Nanobody design against the bacterial phosphocarrier protein HPr

The starting design is a nanobody (VHH) modelled lying across HPr, a protein of the phosphotransferase system, with both its loops and its framework in contact. All structures and binding outcomes here come from computation, not measurement.

Target: MDNSTHTLEKTVSIVNELGLHARAAAKLAAVAGRASGGAWLISNRQAVDATSVIDILTLACSRGMTVTLKVDSAADSHILEEMAVLVNNGFGE

Starting nanobody: QVQLQESGGGLVQAGGSLRLSCAASGNISSVNVYGWYRQAPGKEREFVAGIVGGRTAYADSVKGRFTISRDNAKNTVYLQMNSLKPEDTAVYYCAALDDSTLEEYWGQGTQVTVSS

Folding the sequences together gives this model.
């Protein structure tokens, strides 16, 4: 029996000046779009489809806020990590 | 290169309406994401409304009062602002994203002032 633990959620902070503006949202959506299952972004109890630029924008996340990244499948744990790295690096901004 | 030019800002009484325009020009064939943002004095720039392929999204603070639309023939994005409140006072910025390069372009901003 496989005892490996797969993280399906990770909470990260927004560190770039403009937060989750269109360019940041597009970069995140591109990574999330490579997930085989669902990928989500959660803020203030509101969950949105992380593959949708327009949905990400509706969260109106600014610098200093925290967001939770989530994938539905353990098969996508590497995508979750890529999304977390992207957010932690301020979307290269 | 993409240029965005906002217009339509001004002074309006609370309860009034304004329509902002954002004319896009230059190399815009891959520019498909447009949005309006605003920045009040002493605050960070915040998302107001966005449009991608006919789909629209709004910040909670403006839902039901503001409408974003796009005229592809004129390469212009609009923000119809109704039932304006003093809290809507800000510089409004148009932004556009080139999907192929992920370059984001910003206008110079247009001032909206809502008096009580």

Numbering runs sequentially along each chain. The binder's CDR2 residues V52, R55 and A57 surround target I54, and R55 forms a salt bridge with target D55. In CDR3, L97 rests against target A22 and R23, while E104 hydrogen-bonds to target H21 and the backbone of R23. Framework residue F47 meets target L57. Each mutant is compared with the parent, the best design so far.

It seems from the prediction that R55Q+L97K+E104Y, placed in the parent, is very unfavorable to binding. No reliable pose emerges. The changes remove the charge that pairs with target D55, replace the acid that bonds to target H21, and put a lysine near positive target R23. Any of these could be responsible.

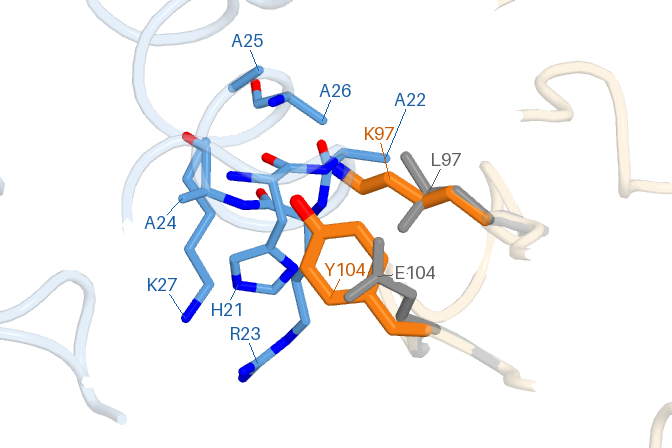
E104Y and L97K, laid onto the parent's pose near target H21, A22 and R23, with old side chains gray, new ones orange and target residues blue. These views use one predicted model apiece and draw its polar contacts as dashes; a bond that most other predictions lack is treated as absent in the text.

The binder is changed by I28T+D99T, and what follows is a predicted enhancement of binding. Neither the CDR1 position nor the CDR3 position touches the target consistently, before or after, so contacts do not explain the gain. This mutant becomes the parent.

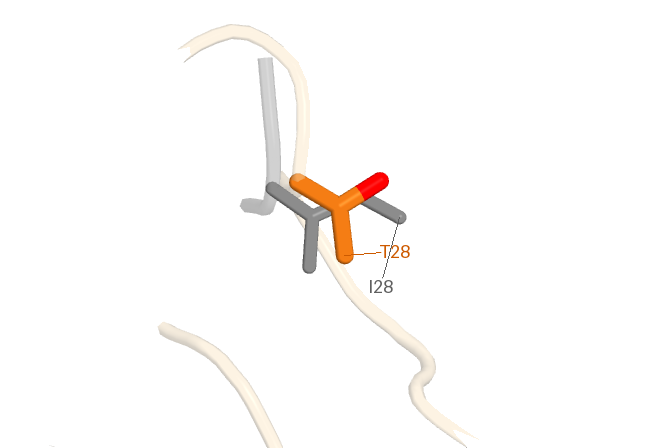
I28T, with no target residue close enough to draw.

Computed for G50L+R55L+A59P: much weaker binding, with no dependable pose. In CDR2, leucine cannot keep R55's salt bridge to target D55. G50 only grazes target I54, but may leave no room for a side chain. Proline replaces an alanine at the edge of target A60.

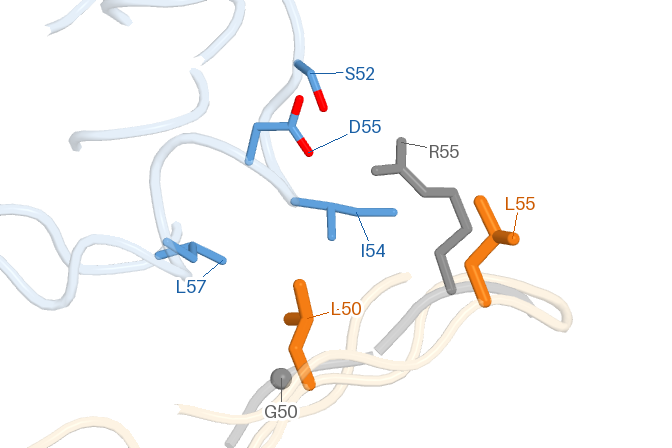
R55L and G50L near target S52, I54, D55 and L57.

Change: V52F+A57V+E104D. Predicted effect on the binder's hold: far looser. F52 hardly reaches target I54, which valine lay against, and V57 keeps target I54 and T58 but loses L57. The shorter D104 makes a salt bridge with target R23 but gives up the hydrogen bonds to H21 and the R23 backbone. Binder V33 also leaves target V53.

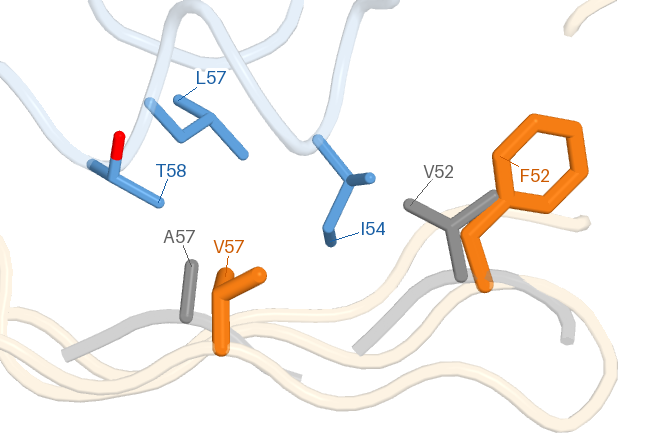
A57V and V52F near target I54, L57 and T58.

The I51V+E104Y mutant probably binds far less strongly, and the model cannot place it with confidence. I51 only skims target I54, so the likelier cause is the exchange of E104, an acid well suited to target H21 and R23, for a bulky neutral ring.

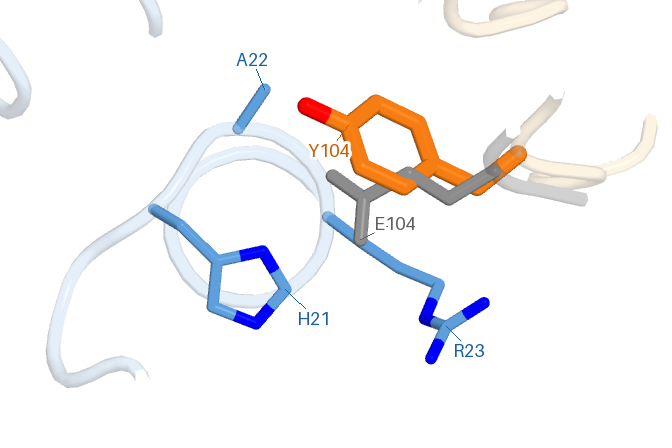
E104Y near target H21, A22 and R23.

In the model, V52I+Y58F+L97R appears very unfavorable to binding. The pose is uncertain. Arginine replaces a leucine lying against target A22 and R23, which may set like charges together. The other changes are milder, adding bulk beside target I54 and removing a hydroxyl near target T58.

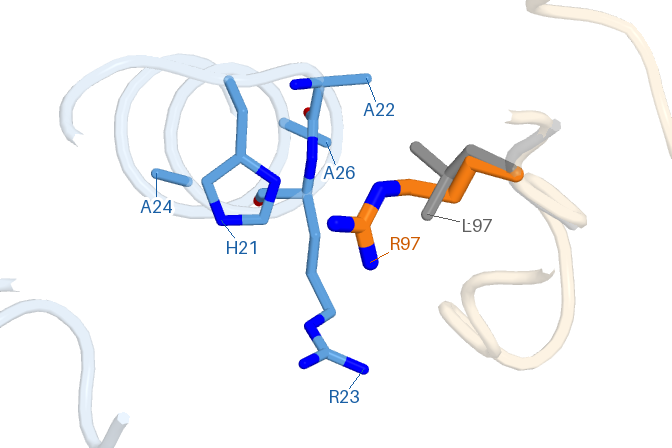
L97R, laid onto the parent's pose near target A22, R23 and A26.

With S30G+V52Q+S100A, the predicted result is enhanced binding. Q52 lies against target I54 as valine did, and positions 30 and 100 make no lasting contact. Elsewhere, binder R55 gains a hydrogen bond and close contact with target S52, and F47 reaches target T58. Binder Y37 lets go of target H21 and A22, and E44 loses its salt bridge to target R63. The grip seems to shift toward the I54 helix, though no single change can be credited. All three are carried forward.

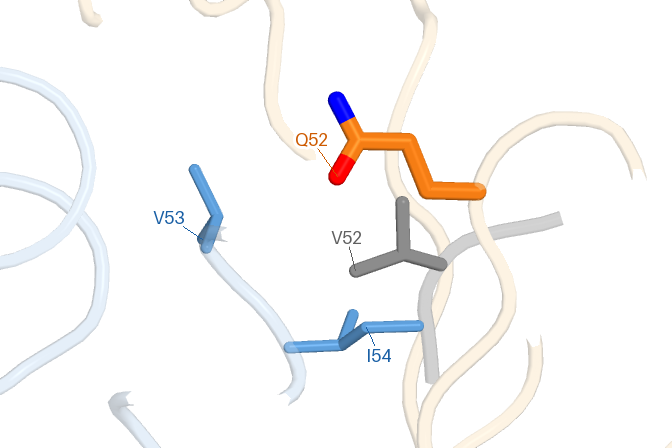
V52Q beside target V53 and I54.

Computed for I51T+Y58F+L97I: weaker binding. The changed positions keep their contacts, with I97 against target A22 and the other two marginal. Binder Q52 gains a hydrogen bond to the backbone of target V53, and L102 reaches target A26. However, R55 no longer nestles against target S52 and I54, which may outweigh those gains.

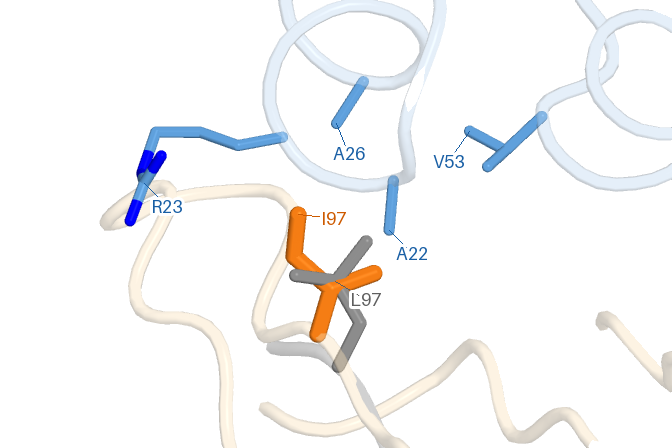
L97I near target A22, R23, A26 and V53.

Change: S29F+G54S+Y58H. Modelled effect on the hold: tighter. Binder positions 29 and 54 have no consistent target contact, and H58 brushes target T58 as tyrosine did. Q52 even eases away from target I54, so the contacts leave the improvement unexplained. This is the new parent.

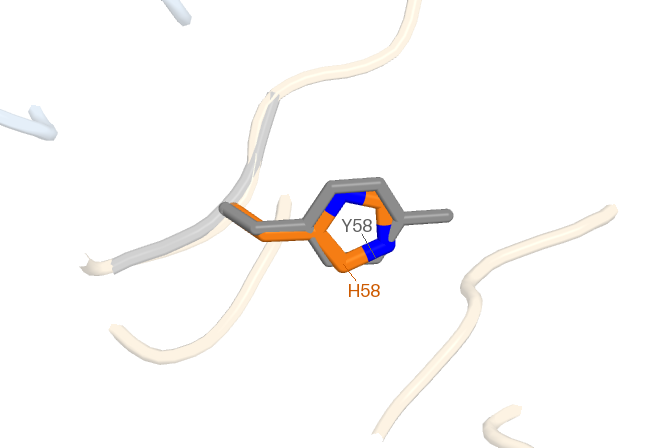
Y58H, with no target residue near enough to show.

The G50R+I51R+L102D mutant is expected to bind far less strongly. It has no trustworthy pose. Two long, charged side chains may crowd CDR2 near target I54. Aspartate looks complementary to target R23 and K27, but L102 lies against them, plausibly along their nonpolar stems, which a short acid would cover poorly.

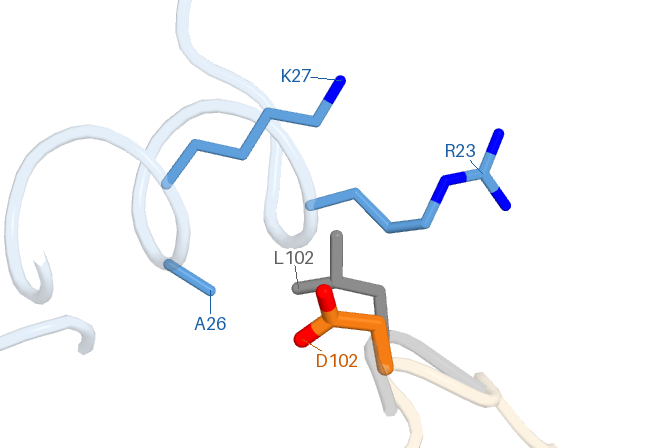
L102D, laid onto the parent's pose near target R23, A26 and K27.

Placed in the parent, I51Y+R55Y+T99Q is predicted to be very unfavorable to binding. The parent's R55 forms salt bridges with target D49 and D55, hydrogen-bonds to S52 and leans on I54. Y55 merely brushes I54, as does Y51. Position 99 moves from target A26 to V53, and binder Q52 regains I54, apparently too little to replace that polar network.

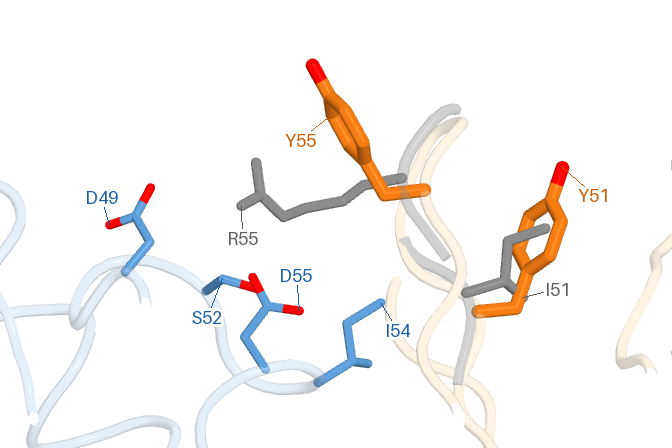
R55Y and I51Y near target D49, S52, I54 and D55.

The binder is changed by R55I+A57Y, and a large impairment follows in the prediction. No convincing pose is found. Isoleucine offers no charge to target D49 and D55, and tyrosine may be too large where alanine sits against target I54.

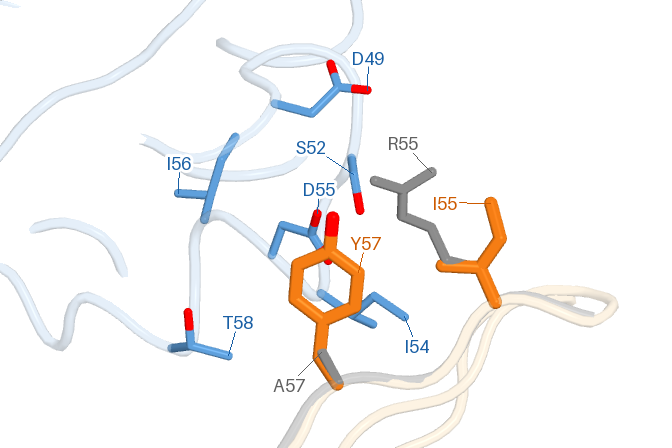
R55I and A57Y, laid onto the parent's pose near target D49, S52, I54, D55 and T58.

Computed for I51Q+A57F+T99D: much weaker binding. Q51 stays marginal, F57 touches target T58 as well as I54, and D99 loses threonine's contact with target A26. Binder L97 and E104 gain contacts around target H21 to R23, but R55 loses target D49 and S52. The ring at 57 may push that arginine out of place.

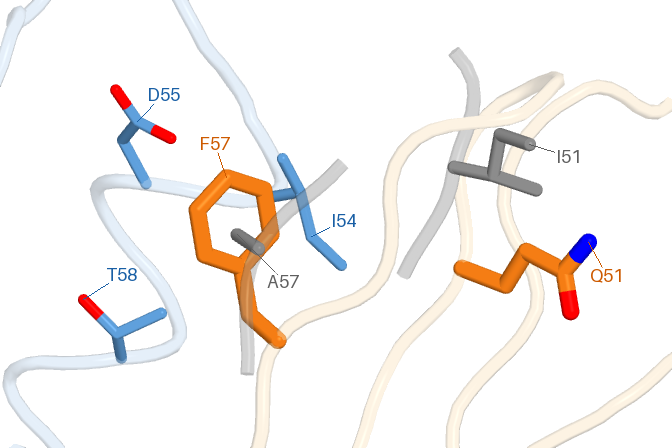
A57F and I51Q near target I54, D55 and T58.

Change: H58Y+L97F+E104K. Predicted effect on the hold: far looser, with no settled pose. Lysine turns E104's salt bridge with target R23 into a likely repulsion, and phenylalanine adds bulk at target A22. H58Y only restores an earlier residue at the rim.

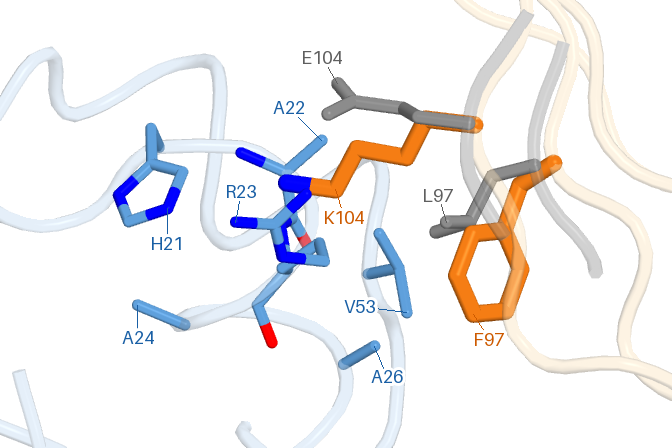
L97F and E104K, laid onto the parent's pose near target H21, A22 and R23.

The Q52N+H58K+L102S mutant probably binds much less strongly. N52 settles against target I54 and K58 leaves target T58. The small, polar S102 only grazes target R23 and A26, where leucine covered R23 and K27. Binder V33 and Y37 recover their starting contacts, while F47 loses target T58 and R55 loses target D49 and its hydrogen bond to S52, suggesting a slide back toward the starting pose.

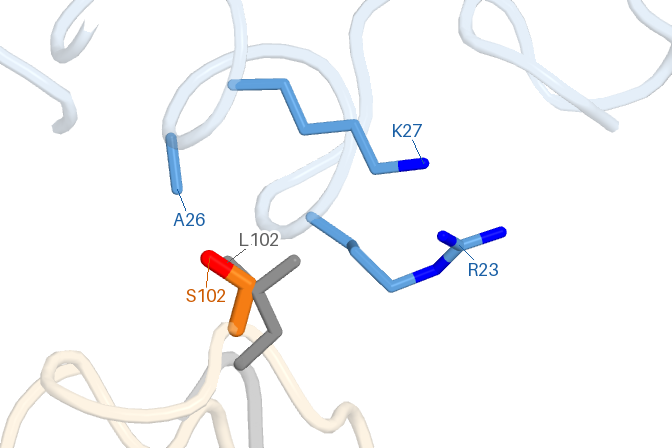
L102S near target R23, A26 and K27.

The model suggests that I51L+R55N+L97F is very unfavorable to binding. L51 stays peripheral, and N55 touches target I54 without arginine's salt bridges or hydrogen bond. F97 spreads over target A22, R23 and A26, but binder T99 loses A26 and L102 loses R23, so the ring may displace its neighbors. Framework contacts with target L18, H21 and R63 return without making up the difference.

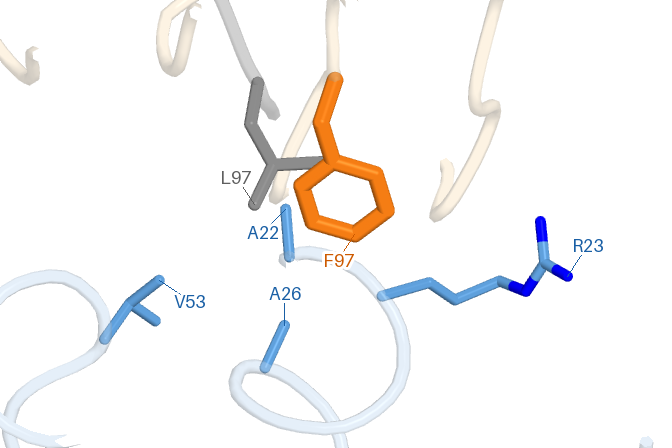
L97F near target A22, R23, A26 and V53.

With G50P+I51P+T99Y, the predicted result is severely impaired binding. The model finds no credible pose. Consecutive prolines probably distort the strand leading into CDR2, near target I54, and tyrosine is much larger than the threonine resting on target A26.

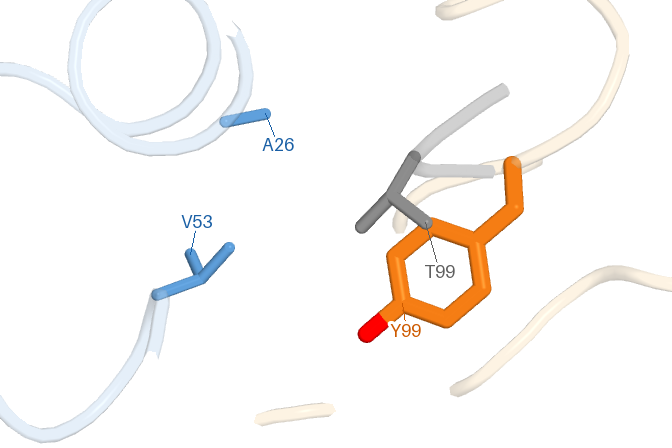
T99Y, laid onto the parent's pose near target A26 and V53.

The best design is the parent formed by S29F+G54S+Y58H, which also carries I28T+D99T and S30G+V52Q+S100A. It has a confidently modelled interface and is predicted to bind far better than the start.

Final nanobody: QVQLQESGGGLVQAGGSLRLSCAASGNTFGVNVYGWYRQAPGKEREFVAGIQGSRTAHADSVKGRFTISRDNAKNTVYLQMNSLKPEDTAVYYCAALDTATLEEYWGQGTQVTVSS

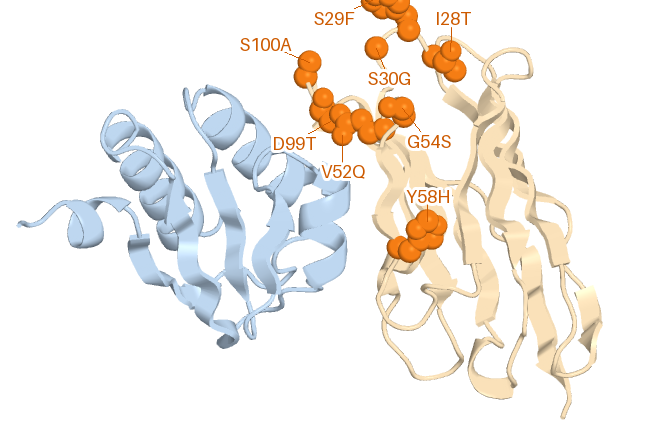
The final complex, with the target pale blue, the binder pale orange and side chains that differ from the start as orange spheres.

The predictions favor a binder that holds two patches of HPr, although every change came in a group and individual roles remain inferences. At the first patch, they favor arginine at binder 55, long and positive enough to join target D49, S52 and D55 while leaning on I54. Beside it, a small A57 fits against target I54, F47 covers target L57 and T58, and D60 hydrogen-bonds to target Q46. At the second, they favor leucine at 97 against target A22, a compact threonine at 99 against A26, leucine at 102 along R23 and K27, and glutamate at 104 to pair with R23.

The predictions disfavor mutants that replace R55 or E104, enlarge G50 or A57, put a positive charge or an aromatic ring at 97, or make 102 small and polar. Every mutant that alters I51 also loses ground, despite its slight contact. The predicted gains come from leaving these residues in place and varying CDR1 and the rim of the interface.